# Substitutions in a minibinder against a Photobacterium Rap1a immunity protein domain

The binder covered a helical stretch of the target, a Rap1a immunity protein domain-containing protein from Photobacterium, together with the loop that follows it. The helix offered mostly nonpolar side chains and an aspartate, while the loop carried an arginine, a lysine and prolines. All structures, and all judgments of whether binding rose, fell or held, were computed rather than measured.

Target sequence: MSCVKRLFFITFLSLATPLHAASIQTHLDSINGPDPTVRAVAETYLNGIVDASMYINALLGANNKPRAFCLPSKQPLNRQRLADIIADTYHNAPTDKQDPTLNTGMIAIIGLTNTYPCKGDLQ

Starting binder, 94 residues: MGFFATLLKALADDDDDVDLSEAGLEKRDEELTGKVREIYLNTPDDEIIDALEDFVREELPNAKDDEELFQDIVYAIMAAFGKPFQAEKKARAQ

Backbone model:
């Protein structure tokens, strides 16, 4: 009984979500899709990116290394803002660079650095 | 090793006031995390950012002279602790 259910779920998930390993296509389908449970998983993933990117950025600064991005004063990054940046970064890329298998986390960092450049980066 | 222990170790390359032993860093990490928790639980939501700024100025003084680093640290604290401590605050209000 439970073995048949596990086998069915594993097979079904493998067929339905081969790109769920943080691919941009899976992310966009999830965050824009109709299933609230699937959206919640995508939102949790985005919160993880926010948490990790904020801490790594602070550590880079603390070690006197260039920061990846520089947020404006009094404007903390939140999940929805990050989601918008990811979508914009992907869709504003040239069409031949819109590869649906690209890692969402990579796109997030690229989008953050383009949206929030650090003043020292322009020297 | 926790959020503040790693950060203090990085900041201390420019300041030798901090006990850099693993035990010393862990003790300080627990103290600072507890203070952040108290800020979230006891501060009105619209004042939390300002309270965290005051906390960083007081407890991590080497960061206050670098405006960009200071802001990054405040934002990193909010990212790491905001959701769990806000959830605790809401549960406690019952």
């Amino acid at each position: 009984m439970s073995c048949v259910k596990r086998l069915f779920f594993i097979t079904f998930l493998s067929l339905a979500t081969p790109l769920h390993a943080a691919s941009i296509q899976t992310h966009l389908d999830s965050i824009n899709g109709p299933d609230p449970t699937v959206r919640a998983v995508a939102e949790t993933y985005l919160n993880g990116i926010v948490d990790a990117s904020m801490y790594i950025n602070a550590l880079l600064g603390a070690n006197n290394k260039p920061r990846a991005f520089c947020l404006p004063s009094k404007q903390p990054l939140n999940r929805q803002r990050l989601a918008d940046i990811i979508a914009d970064t992907y869709h504003n890329a040239p069409t031949d660079k819109q590869d649906p298998t690209l890692n969402t986390g990579m796109i997030a960092i690229i989008g953050l650095t383009n949206t929030y450049p650090c003043k020292g980066d322009l020297q | 090793m926790g959020f503040f222990a790693t950060l203090l170790k990085a900041l201390a390359d420019d300041d030798d006031d901090v006990d850099l032993s693993e035990a010393g860093l862990e003790k300080r990490d627990e103290e600072l995390t507890g203070k952040v928790r108290e800020i979230y639980l006891n501060t009105p939501d619209d004042e939390i950012i300002d309270a965290l700024e005051d906390f960083v100025r007081e407890e991590l003084p080497n960061a206050k002279d670098d405006e960009e680093l200071f802001q990054d640290i405040v934002y990193a604290i909010m990212a790491a602790f905001g959701k769990p401590f806000q959830a605790e605050k809401k549960a406690r209000a019952q």

Each round made substitutions in the template, the best binder up to that point, and was judged against it.

## 1. Ile73→Met

Ile73, in binder helix 4, only grazed target Ala58. With Ile73→Met introduced, predicted affinity held steady, and the template was kept. The variant could not be placed with confidence, so its contacts were unknown.

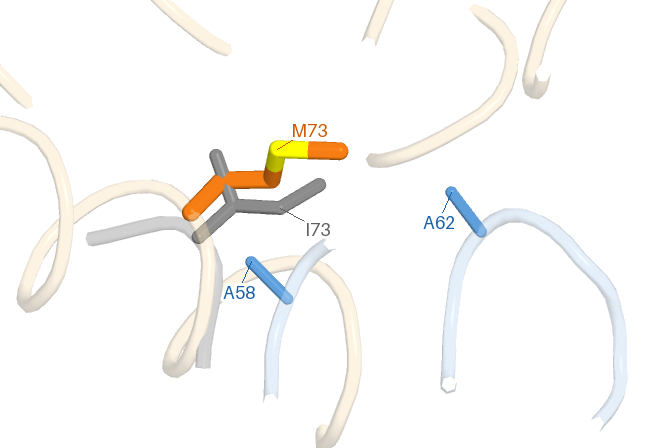
Ile73→Met near target Ala58 and Ala62, with the old side chain gray, the new one orange and target residues blue. These views use one predicted model apiece and draw its polar contacts as dashes; some don't hold up in repeat predictions, and the text doesn't count them.

## 2. Lys83→Arg

Lys83, in helix 4, lay against target Asn47 and formed a salt bridge with target Asp51. For Lys83→Arg, the model expected binding to rise, and the variant became the template. Arginine kept the same partners, so the contacts alone did not explain the gain.

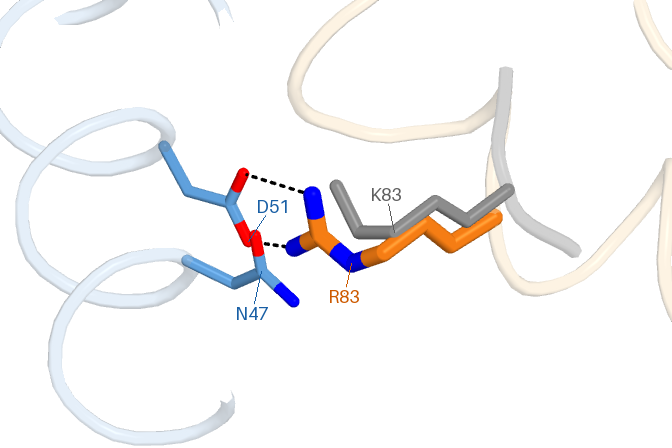
Lys83→Arg with target Asn47 and Asp51.

## 3. Arg83→Ser

Arg83 rested on target Asn47 and paired with Asp51. Arg83→Ser was a predicted regression from the template and was discarded. No reliable pose emerged; serine may have been too small and polar to cover Asn47.

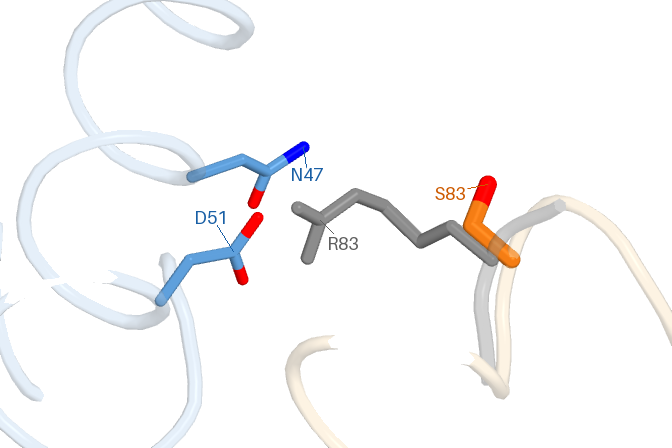
Arg83→Ser with target Asn47 and Asp51.

## 4. Leu7→Glu/Glu68→Val

Leu7, in helix 1, brushed target Tyr55, Leu59 and Ala62, while Glu68, in helix 4, formed a salt bridge with target Arg67. The variant seemed, by prediction, to bind less strongly than the template and was dropped. Its placement was uncertain. Either a charge beside a nonpolar patch or the loss of the ion pair could have been responsible.

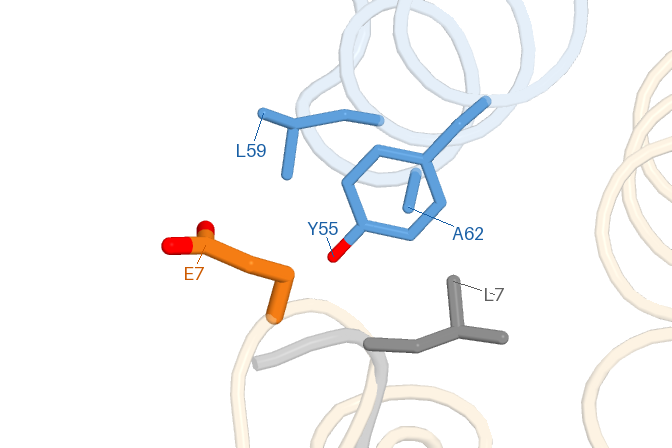
Leu7→Glu with target Tyr55, Leu59 and Ala62.

## 5. Glu53→Arg

Glu53, in helix 3, formed a salt bridge with target Lys74. The computed outcome of Glu53→Arg was negative for binding, and the template stood. Arg53 made no lasting contact with the target, probably because reversing the charge turned attraction to the lysine into repulsion.

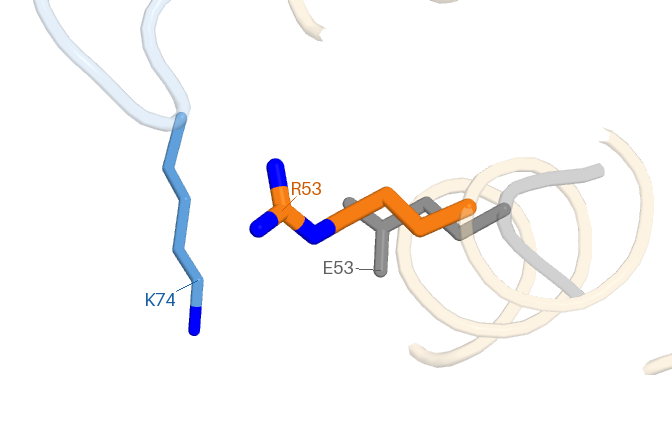
Glu53→Arg with target Lys74.

## 6. Ile49→Met

Ile49, in helix 3, had no persistent contact with the target. Ile49→Met outperformed the template in predicted binding and was carried forward. Met49 settled against target Lys74 and Pro76. Its longer, flexible side chain apparently reached nonpolar surface on the loop that branched isoleucine could not.

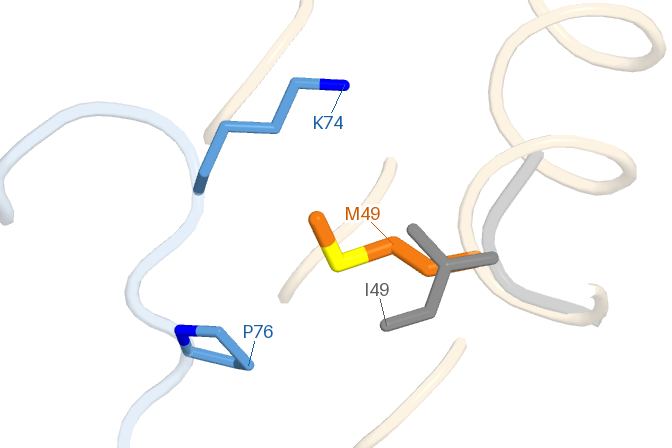
Ile49→Met with target Lys74 and Pro76.

## 7. Arg83→Pro

Arg83 contacted target Asn47 and Asp51. With Arg83→Pro introduced, modelled affinity stayed about level, and arginine was retained. Proline still lay against Asn47 but could form no salt bridge, suggesting that the pairing with Asp51 was dispensable.

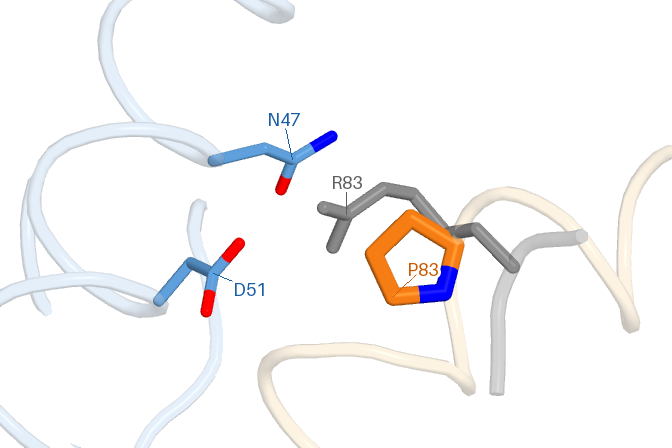
Arg83→Pro with target Asn47 and Asp51.

## 8. Leu69→Ile

Leu69, in helix 4, covered target Gly61 and Ala62. For Leu69→Ile, the model expected binding to hold, and the template was unchanged. Isoleucine reached Gly61 but not Ala62, a loss that this shallow surface seemed to tolerate.

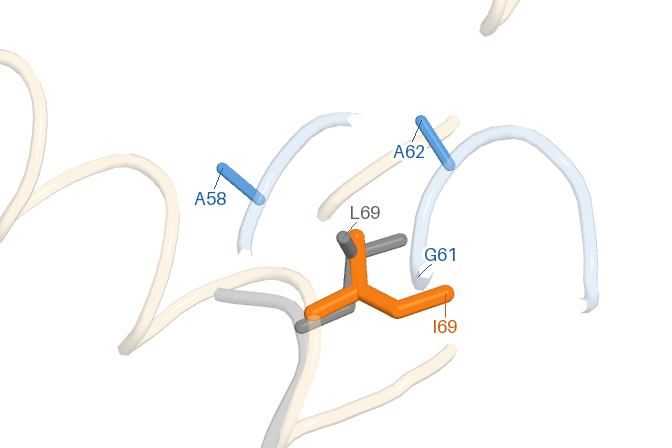
Leu69→Ile with target Ala58, Gly61 and Ala62.

## 9. Leu11→Met/Asp72→Asn/Ala79→Arg/Arg83→Tyr

Leu11, in helix 1, touched target Ala62. In helix 4, Asp72 lay on target Ala58 and paired with Arg67, Ala79 sat on target Met54, and Arg83 met target Asn47 and Asp51. The set was a large predicted regression and was rejected. It gave no dependable pose. Lost ion pairs or crowding at Met54 were plausible causes, but no single substitution could be blamed.

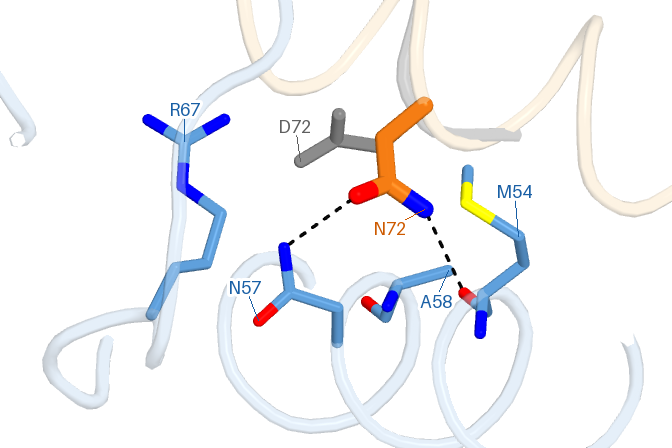
Asp72→Asn with target Met54, Asn57, Ala58 and Arg67.

## 10. Ala76→Glu

Ala76, in helix 4, nestled against target Met54 and Tyr55. The Ala76→Glu variant appeared in the model to bind far less strongly, and it was set aside. It could not be positioned reliably. Glutamate probably forced both bulk and charge into a tight, nonpolar site.

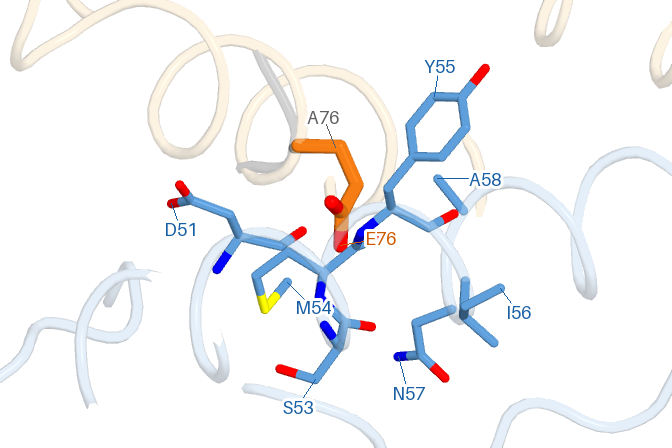
Ala76→Glu laid onto the template's pose, with target residues including Asp51, Met54, Tyr55 and Ala58.

## 11. Met1→Leu/Thr6→Val

Met1, at the binder's N-terminus, made no stable target contact, and Thr6, in helix 1, leaned on target Leu59. The computed outcome was flat for binding, so neither substitution was kept. Leu1 stayed off the target, and Val6, similar in shape to threonine, preserved the contact with Leu59.

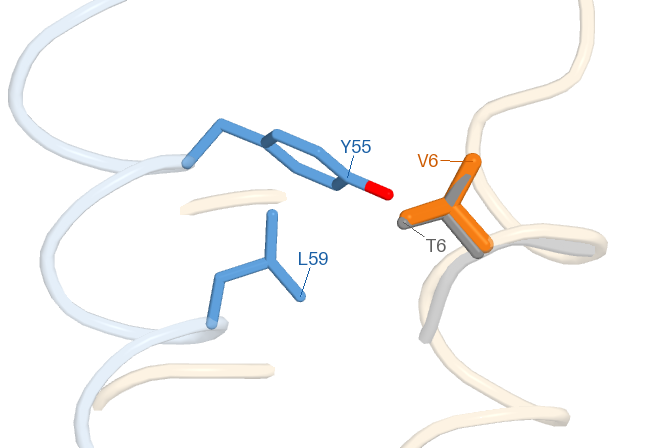
Thr6→Val with target Tyr55 and Leu59.

## 12. Ala79→Val

Ala79 sat against target Met54. Ala79→Val underperformed the template by a wide margin in predicted binding and was discarded. The model found no convincing pose. Helix 4 presumably lay too close to the target here to admit even a modestly larger side chain.

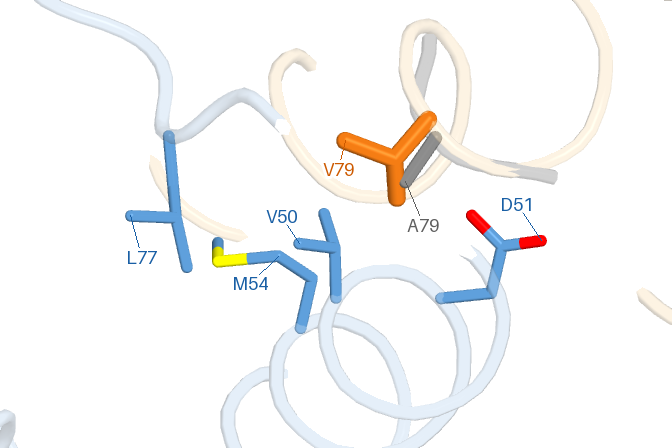
Ala79→Val with target Val50, Asp51 and Met54.

## 13. Thr6→Val/Arg83→Tyr

Thr6 touched target Leu59, and Arg83 engaged target Asn47 and Asp51. With both substitutions introduced, predicted affinity fell sharply, and the template remained. Val6 contacted target Tyr55 and Leu59, but Tyr83 held no contact, and binder Tyr75 lost touch with target Met54. Since Val6 had been tolerated in round 11, the bulky ring at position 83 was the likelier cause.

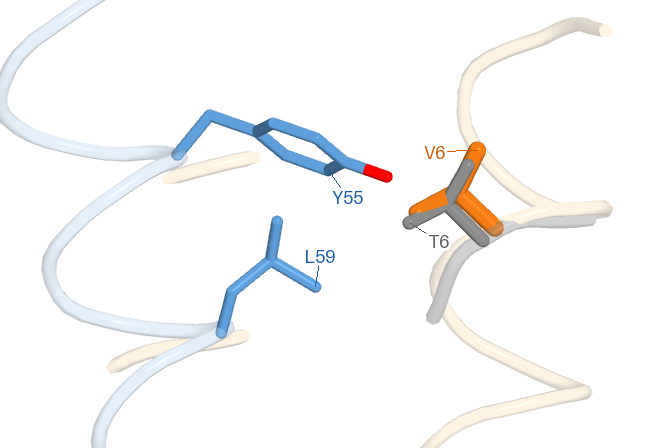
Thr6→Val with target Tyr55 and Leu59.

## 14. Arg83→Val

Arg83 again started against target Asn47 and Asp51. For Arg83→Val, the model expected little change in binding, and arginine stayed. Valine only skimmed Asn47, and binder Tyr75 again lost target Met54. Neither that contact nor the salt bridge therefore seemed essential.

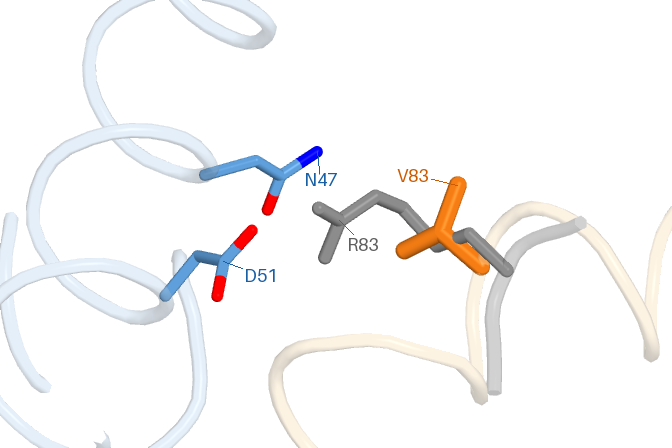
Arg83→Val with target Asn47 and Asp51.

## 15. Met49→Leu/Met78→Gln

Met49 covered target Lys74 and Pro76, and Met78, in helix 4, also rested on Pro76. The pair was a predicted step back from the template and was not adopted. Leu49 only just reached Lys74, Gln78 stayed on Pro76, and binder Gln71 gained packing and a hydrogen bond with target Ser73. Thinner nonpolar cover on the loop may have outweighed that gain, though the substitutions were not tested separately.

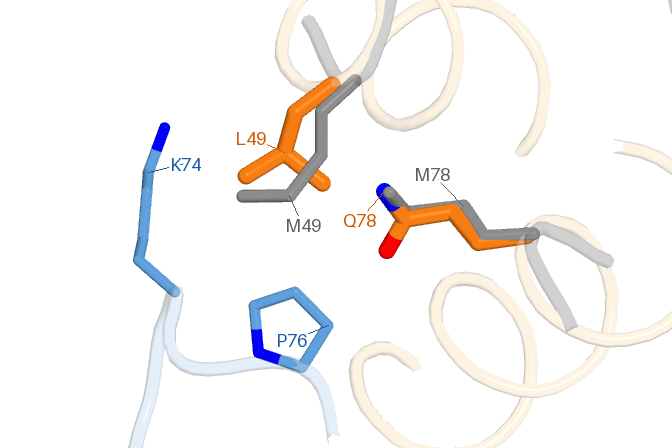
Met49→Leu/Met78→Gln with target Lys74 and Pro76.

## 16. Leu8→Glu/Phe70→Val

Neither Leu8, in helix 1, nor Phe70, in helix 4, was in regular contact with the target. The variant seemed, by prediction, to bind far more strongly, and it became the template. Neither new residue engaged the target, and binder Tyr75 lost its contact with target Met54, so the contacts did not account for the gain. A change in how the binder's own helices packed was one possibility.

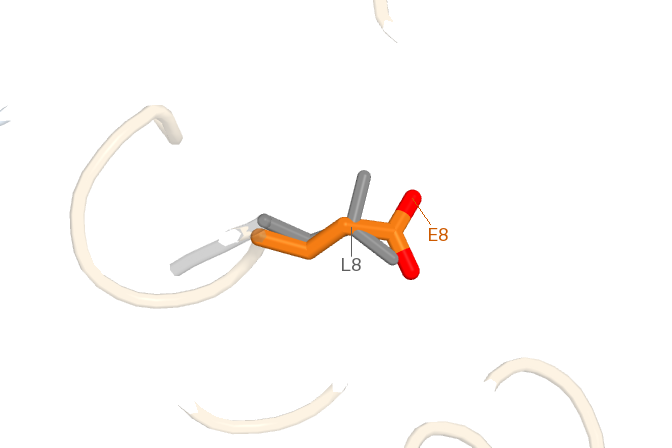
Leu8→Glu, with no target residue close enough to be drawn.

## 17. Thr6→Val

In this template, Thr6 touched target Tyr55 and Leu59. The computed effect of Thr6→Val alone was neutral for binding, and threonine was retained. Valine contacted only Leu59, suggesting that neither the hydroxyl nor this residue's contact with Tyr55 mattered much.

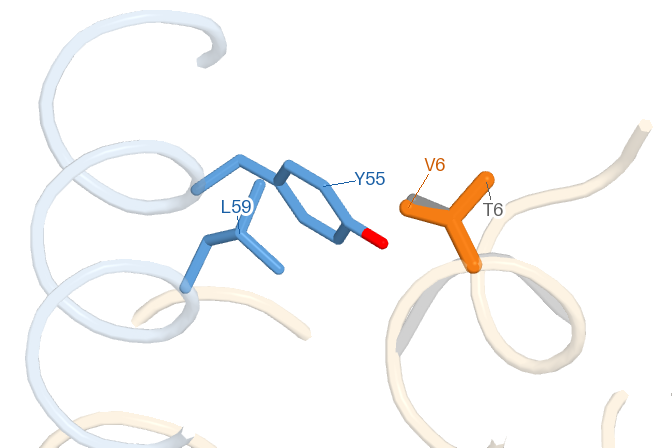
Thr6→Val with target Tyr55 and Leu59.

## 18. Asp13→Gly/Val18→Glu/Thr33→Ile/Leu69→Met

Asp13 and Val18, in a binder loop, and Thr33, in helix 2, had no sustained target contacts, while Leu69 covered target Gly61 and Ala62. The set outperformed the template in predicted binding and was adopted. Of the new residues, only Met69 met the target, adding Ala58 to the leucine's partners. Binder Leu7 lost a backbone hydrogen bond to target Tyr55 but now packed against Tyr55, Ala58 and Leu59. Broader nonpolar contact may have helped, although no substitution could be credited alone.

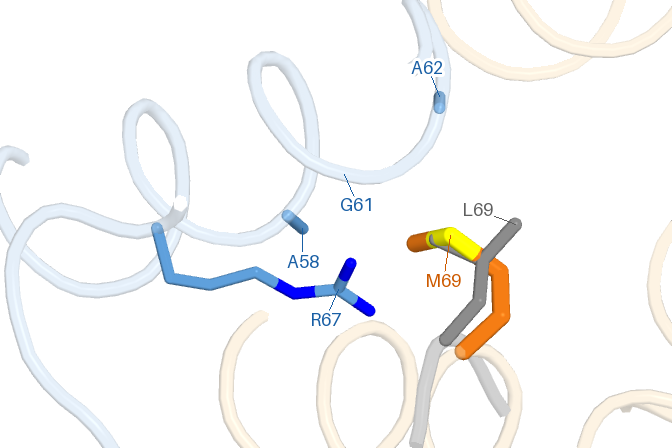
Leu69→Met with target Ala58, Gly61, Ala62 and Arg67.

## The final design and what the target favored

The best design came from round 18 and carried Leu8→Glu/Asp13→Gly/Val18→Glu/Thr33→Ile/Ile49→Met/Leu69→Met/Phe70→Val/Lys83→Arg. It was predicted to bind far better than the starting binder, with a confidently modelled interface.

Final binder: MGFFATLEKALAGDDDDEDLSEAGLEKRDEELIGKVREIYLNTPDDEIMDALEDFVREELPNAKDDEEMVQDIVYAIMAAFGRPFQAEKKARAQ

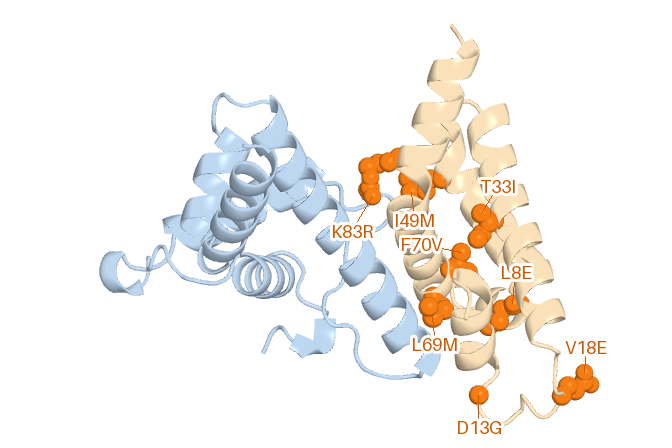
The final complex, with the target pale blue, the binder pale orange and side chains that differ from the start as orange spheres.

Along the target helix, the predictions favored close, nonpolar packing. Binder Ala76 and Ala79 fitted against target Met54 and its neighbors and appeared to need small side chains. Binder Phe3, Thr6, Leu7, Ala10, Leu11 and Met69 covered the patch running from target Tyr55 to Ala62.

At the target loop, the predictions favored acids opposite the basic residues: binder Asp50 and Glu53 for target Lys74, and binder Glu68 and Asp72 for target Arg67, though only Glu53 was tested alone. A long, flexible methionine suited binder position 49, joining Met78 on target Pro76. Binder Tyr75, never varied, lay along the loop and hydrogen-bonded to its backbone.

At binder position 83, arginine was favored over lysine, but proline and valine did about as well, and the final arginine touched target Asn47 without bridging to Asp51. The predictions argued against serine and probably tyrosine there, a positive charge at binder position 53, and added bulk or charge at binder positions 76 and 79.